The target is a DUF1330 domain-containing protein from Hyphomicrobiales. Its site combines a helical stretch with neighboring strands and loops, and is rich in lysine and arginine. The binder is a helical minibinder of 84 residues.

Target sequence: MAKGYWIAQVDVRDAERYKDYISTAKPAFERYGANFLARGGVVTQLEGKGRARNVVIEFPSMQHALDCYNSDEYQQALKIRQEVADTELMIMDGA

Starting binder sequence: SALRALLEALLEASKGIPADSPKNQAILRIQNKKLRELQRELNMLDRKVRRSGGRDAAMYRRMVRAVSVGIAATLDAIIEVEER

Predicted starting complex, target first:
Amino acid sequence: MAKGYWIAQVDVRDAERYKDYISTAKPAFERYGANFLARGGVVTQLEGKGRARNVVIEFPSMQHALDCYNSDEYQQALKIRQEVADTELMIMDGA
Amino acid sequence: SALRALLEALLEASKGIPADSPKNQAILRIQNKKLRELQRELNMLDRKVRRSGGRDAAMYRRMVRAVSVGIAATLDAIIEVEER
């Protein structure tokens, strides 16, 4: 079964409250089998603008990633994230 | 290989260190202090961007980007300790 990939680019506006997003979202990521392949770290930006914090998460399938995003637990965390960070988020099928 | 087995054992051992250990608590205190300092610097630089024009605003925006990278790195360090 093809994996699903959650790819996020984030500029954090309120770092202390962003920690609240992380802790609130953790149970959802754990429930749906999230495997963090990249979480922050040094970025070499070759083209385009990008954002400061970059995350790549592998899920067992596209549906697992979608279910994680749509879960009550993640949706609660999303309210925090939207107040405290500028995010571009996508989920894509793997090969 | 013996090297791979050693690296896997070290990774598994690090996952067993609880966040409430005195060593990890000291690391978290330092990183959280740095995070608060970077946040204050970000807020100050954001005000300077809003109040500046042209070349000065571009300079402050570059400084905002550098501080934002520092915030991201500091958050990742905190998360790594807390998820052990």

Nothing here is measured at the bench; all structures and effects on binding are model predictions.

At the start, binder helix 2 lies against target R13, A15 and K19. Helix 3 covers a largely nonpolar patch around target V12, Y18 and I22, and also meets target R39, G40, K49, A52 and R53. Residues below belong to the binder unless labeled as the target's. Each design is made from the current lead, the best design so far, which is initially the starting sequence.

The first design carries L75->A in helix 3, where leucine rests against target V12, Y18 and K19. With alanine in place, the binder is predicted to bind worse. No reliable pose emerges, but the methyl group is probably too short to fill the space that leucine occupies.

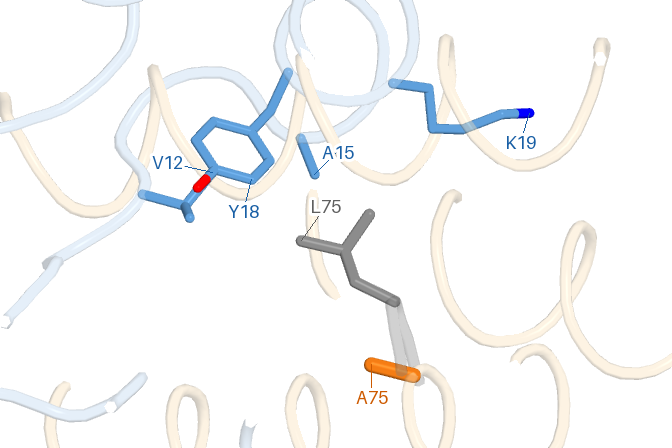
L75->A overlaid on the lead's pose near target V12, A15, Y18 and K19, with the old side chain gray, the new one orange and target residues blue. Throughout, dashed lines are the polar contacts of just the one model drawn; a bond that most other predictions lack is treated as absent in the text.

L35->F puts an aromatic ring on helix 2, replacing a leucine that contacts target A15 and K19. Versus the current lead, this design binds worse in the model. Its placement is uncertain; a rigid ring may fit this surface less well than leucine.

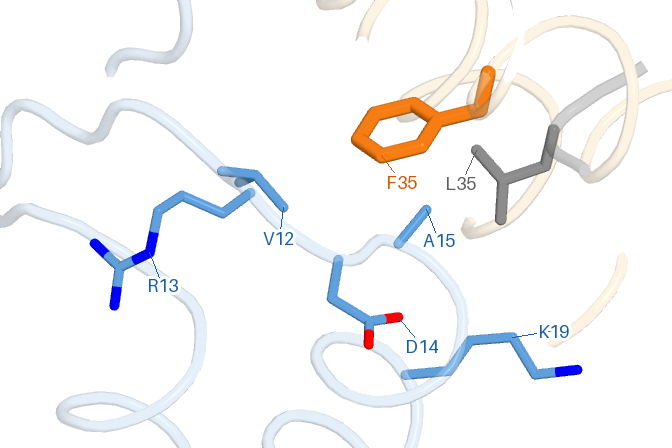
L35->F beside target V12, R13, D14, A15 and K19.

L35->W changes the same leucine, together with E82->Q at a helix 3 glutamate that only grazes target K26. The pair appears to impair predicted binding. There is no dependable structure, and although excess bulk at position 35 would agree with the phenylalanine result, the lost charge could also contribute.

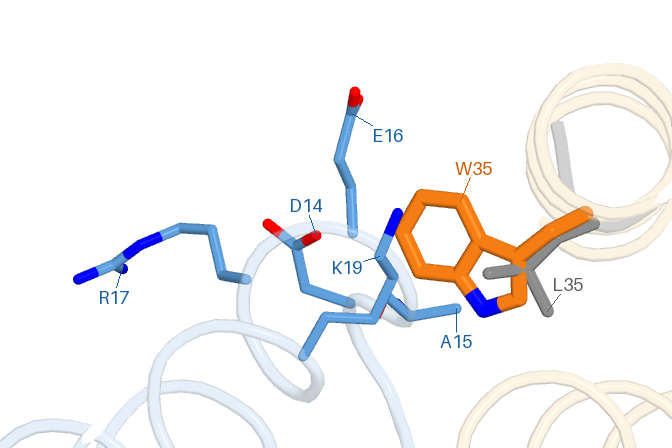
L35->W overlaid on the lead's pose near target D14, A15, E16, R17 and K19.

N32->P replaces a helix 2 asparagine that hydrogen-bonds to target K19. The computed outcome is a loss of binding, with no well-defined complex. Proline cannot make that side-chain bond and lacks the backbone NH that a helix uses, so either effect could be responsible.

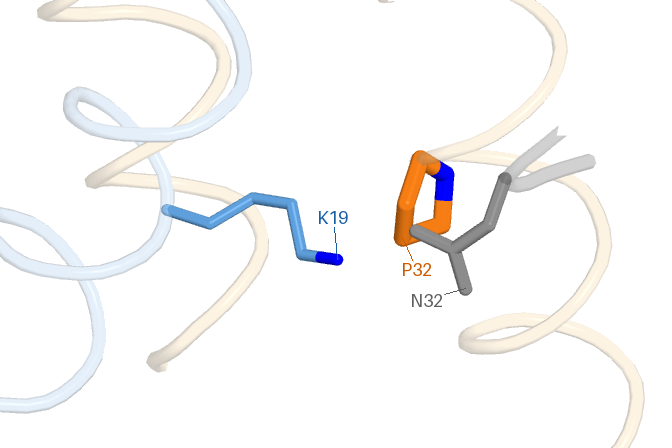
N32->P overlaid on the lead's pose beside target K19.

R65->K keeps the positive charge of a helix 3 arginine that hydrogen-bonds to the backbone of target K49. With lysine there, the binder is expected to bind worse. The new contacts are unresolved, but charge alone seems insufficient, perhaps because lysine lacks arginine's reach and flat guanidinium group.

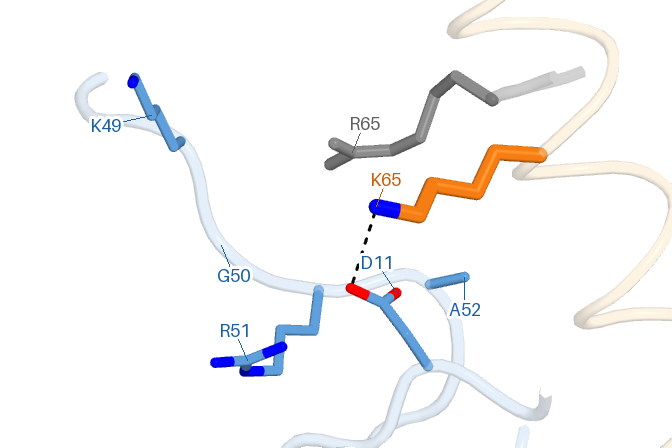
R65->K with target D11, K49, G50, R51 and A52.

L35->A and L75->S shorten two leucines that both touch target K19, the former also meeting target A15 and the latter target V12 and Y18. Relative to the current lead, predicted binding is weaker, and the binder finds no convincing position. Loss of nonpolar packing is a likely cause, though the two mutations cannot be weighed separately.

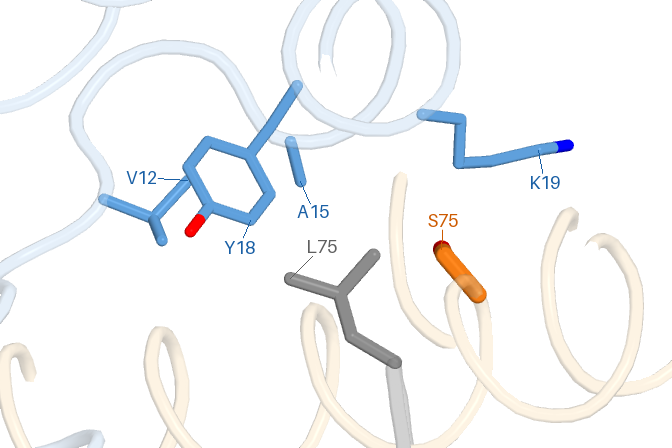
L75->S overlaid on the lead's pose near target V12, A15, Y18 and K19.

A72->I enlarges a helix 3 alanine that sits against target A52 and R53. In the model, it appears to impair binding. No trustworthy pose is available, but the helix may pass too close to the target strand to admit a branched side chain. The starting sequence remains the current lead.

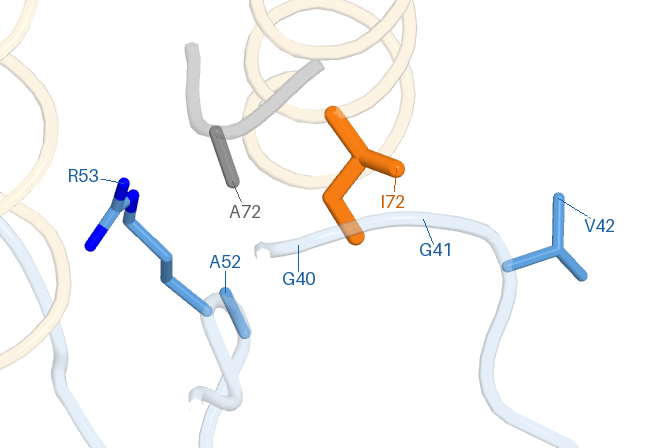
A72->I overlaid on the lead's pose near target G40, G41, V42, A52 and R53.

I79->T places a smaller, more polar residue in helix 3, where isoleucine packs against target I22 and R39. The outcome is a large predicted gain in binding, and this design becomes the current lead. Threonine only brushes those two residues, while L42 in helix 2 gains a contact with target R13. Less bulk at position 79 may let the binder settle more favorably, although the contacts do not fully explain so large a change.

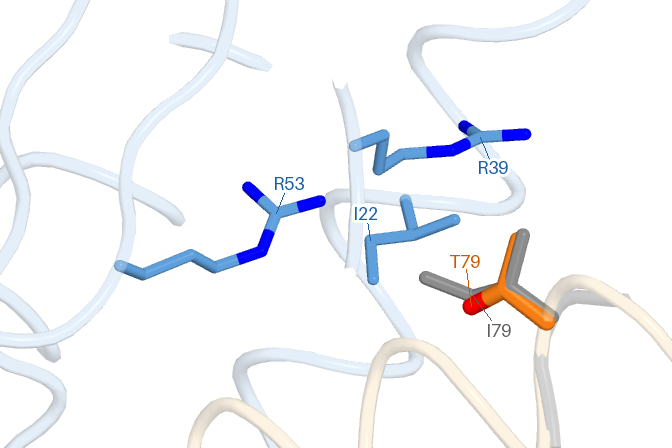
I79->T with target I22, R39 and R53.

N32->Q lengthens the amide that bonds to target K19, and L75->W enlarges the leucine lying on target V12, Y18 and K19. With both in place, the binder is predicted to bind far worse, and its pose is uncertain. Tryptophan may crowd the patch, or glutamine may misplace the hydrogen bond.

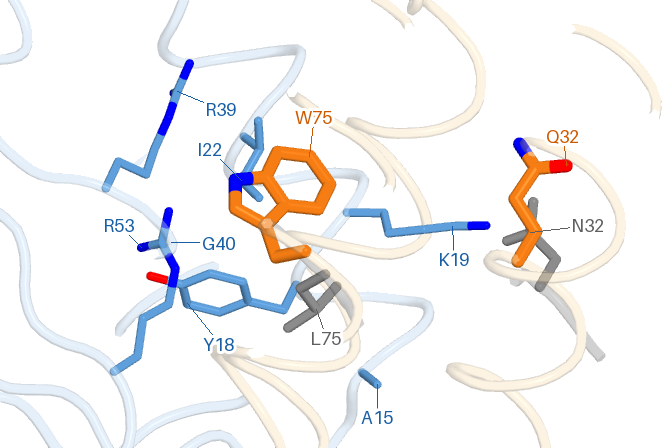
L75->W and N32->Q overlaid on the lead's pose near target A15, Y18, K19, I22, R39, G40 and R53.

N32->F and L35->I alter neighboring turns of helix 2, where asparagine bonds to target K19 and leucine touches target A15 and K19. Versus the current lead, modelled binding is far weaker. The contacts cannot be read reliably, but phenylalanine has no amide to offer the lysine, and isoleucine branches closer to the backbone than leucine. Either could disturb the fit.

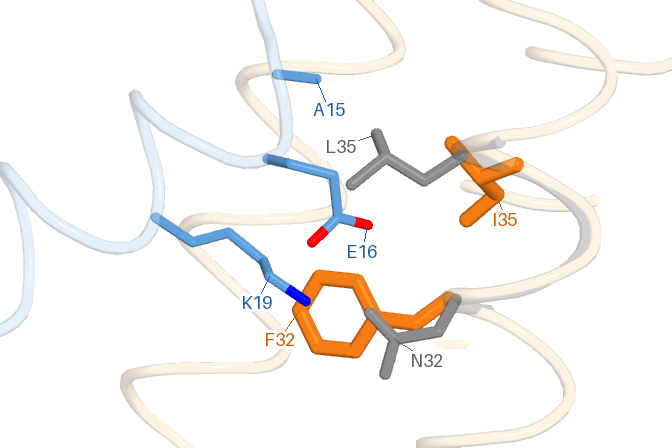
N32->F and L35->I overlaid on the lead's pose near target A15, E16 and K19.

L42->I reshapes the leucine against target R13, while E83->D shortens the helix 3 glutamate that forms a salt bridge with target R39. Together they appear to impair predicted binding severely, leaving no clear pose. Both preserve chemical character, which suggests that shape or reach matters at one or both positions.

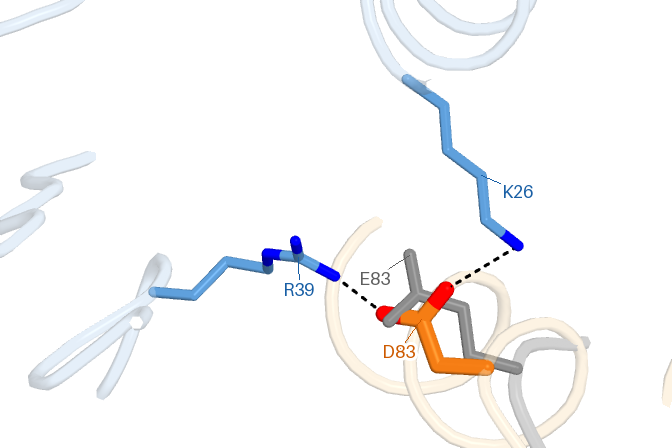
E83->D with target K26 and R39.

L6->E adds an acid to helix 1, at a leucine with no consistent target contact, and V69->L extends a helix 3 valine that touches target A52. The computed outcome is a large gain in binding, and both mutations join I79->T in the current lead. L69 still rests on target A52, and E6 makes no lasting contact. Leucine may pack better and favors helices more than valine does, while glutamate may complement the basic site from a distance. Neither can be credited alone.

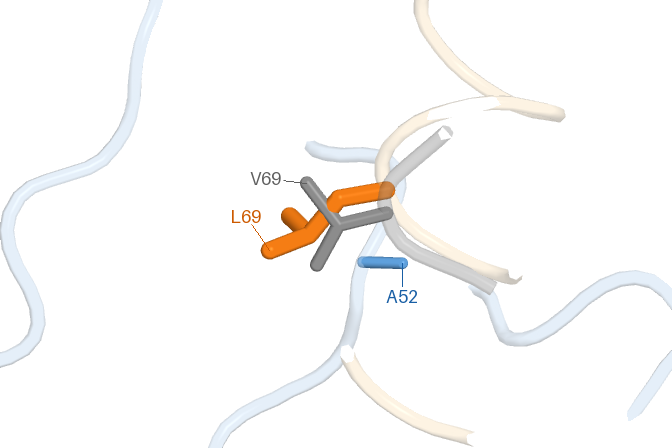
V69->L beside target A52.

R4->K changes a helix 1 arginine that, in this lead, hydrogen-bonds to the backbone of target G40 and lies against target V42. It comes with S68->V, at a helix 3 serine that skims target A52. With these in place, the binder is expected to bind far worse, and no reliable complex results. Lysine may fail to reproduce arginine's contacts, or valine may crowd the target strand.

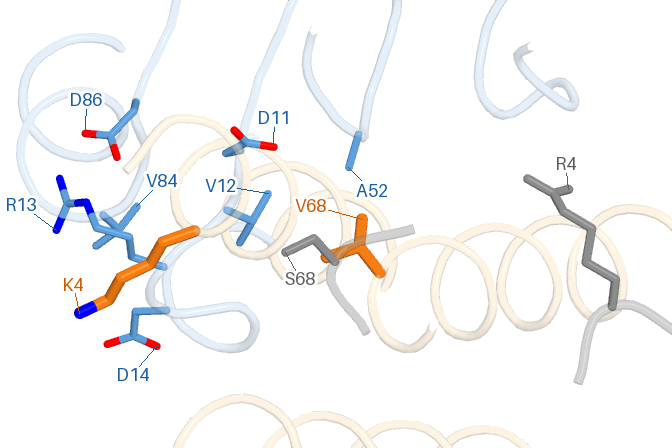
R4->K and S68->V overlaid on the lead's pose near target D11, V12, R13, D14, A52, V84 and D86.

R65->I replaces the arginine that now packs against target R51, and I78->R replaces a helix 3 isoleucine in marginal contact with target K19. Compared with the current lead, the design is predicted to bind worse. I65 has no stable target contact, while R78 lies against target K19, bringing two positive charges together. L75 loses its contact with that lysine, and E83 loses a salt bridge that the lead makes with target K26. Lost packing and repulsion are both plausible causes.

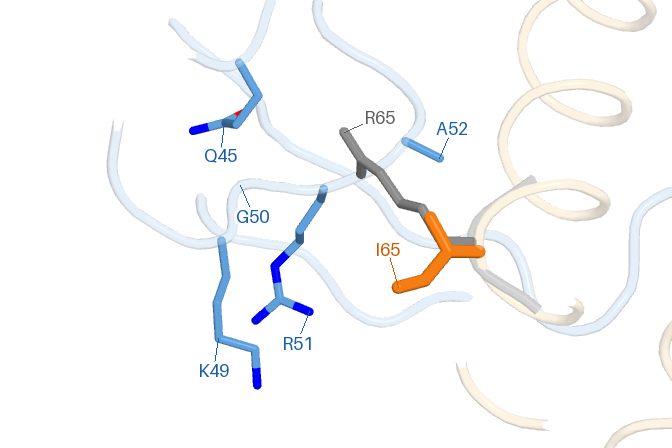
R65->I with target Q45, K49, G50, R51 and A52.

D76->Q neutralizes a helix 3 aspartate that touches target R39 and G40, hydrogen-bonds to that glycine's backbone and forms a salt bridge with target R53. It appears to impair binding in the model. Glutamine keeps the packing and bonds to the backbone of target R39 instead, but the salt bridge is gone. R4 also loses target V42, and E83 its bridge to target K26. A short acidic side chain probably suits this spot beside two target arginines better.

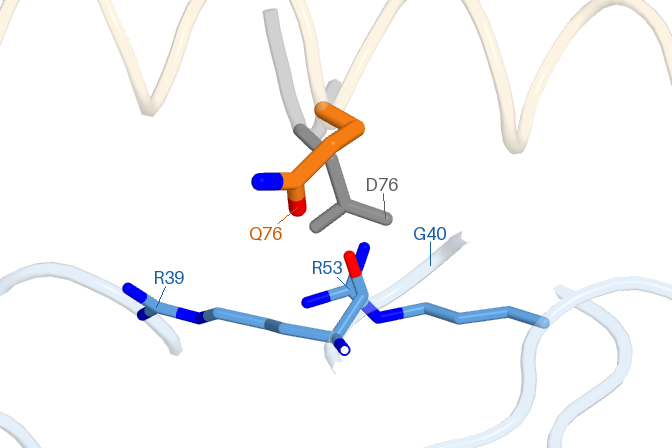
D76->Q with target R39, G40 and R53.

L69->F puts a ring where leucine meets target A52. The outcome is a predicted loss of binding. Phenylalanine touches target V43 as well as A52, and I78 gains packing against target K19, but R4 loses target V42 and D76 loses its hydrogen bond to target G40. The ring may shift the binder enough to trade valuable contacts for less useful ones.

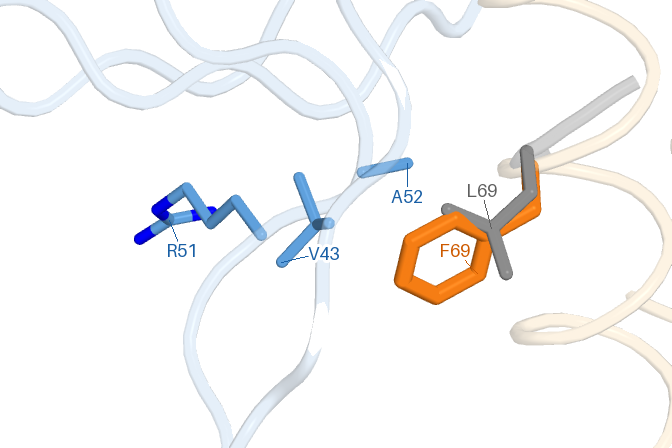
L69->F with target V43, R51 and A52.

I71->L moves the branch point of a helix 3 side chain that rests on target V12. With leucine there, the binder is computed to bind worse. L71 reaches both V12 and A15 of the target, but L35 loses target K19 and L75 loses target V12. The new shape seems to gain its extra contact at the expense of nearby packing.

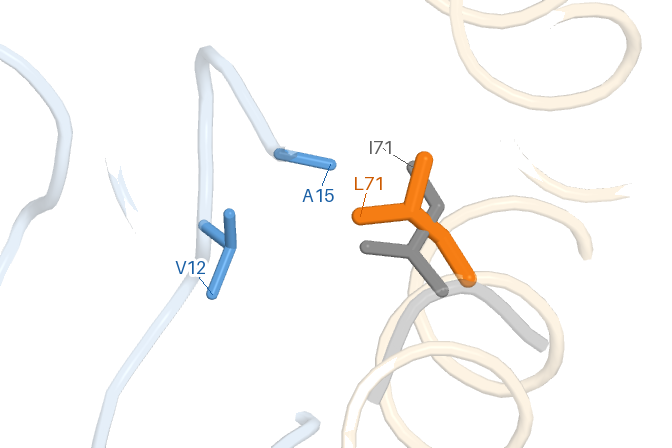
I71->L with target V12 and A15.

The best design overall carries L6->E, V69->L and I79->T. It is predicted to bind far better than the start, and its interface is modelled with confidence.

Final binder sequence: SALRAELEALLEASKGIPADSPKNQAILRIQNKKLRELQRELNMLDRKVRRSGGRDAAMYRRMVRAVSLGIAATLDAITEVEER

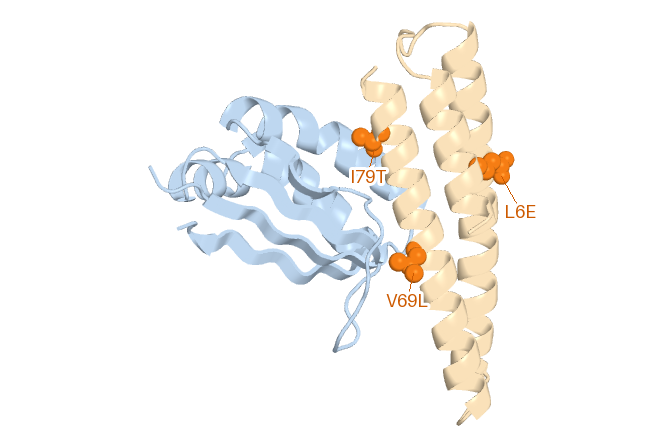
The final complex, with the target pale blue, the binder pale orange and side chains that differ from the start as orange spheres.

For this target, the predictions favor a closely fitted aliphatic center: L35 on target A15 and K19, I71 on target V12, and L75 on target V12, Y18 and K19, with L42 alongside on target R13. They prefer a small alanine at position 72 against target A52 and R53, and threonine over isoleucine at 79. Leucine at 69, on target A52, is favored in combination with glutamate at 6.

Around this center, the favored design pairs acids with the target's bases: D76 with target R53, and E83 with target K26 and R39. N32 hydrogen-bonds to target K19, and Q39, which is never varied, to the backbone of target R13 and A15. Arginines remain at position 4, on target G40 and V42, and at 65, on target R51. The evidence for R4, L42 and E83 comes only from paired mutations.

The predictions argue against aromatic rings at 35 and 69, shrinking L75, enlarging A72, proline at 32, neutralizing D76, and even the conservative swaps R65->K and I71->L. Less directly, they also disfavor tryptophan at 75 and a positive charge beside target K19.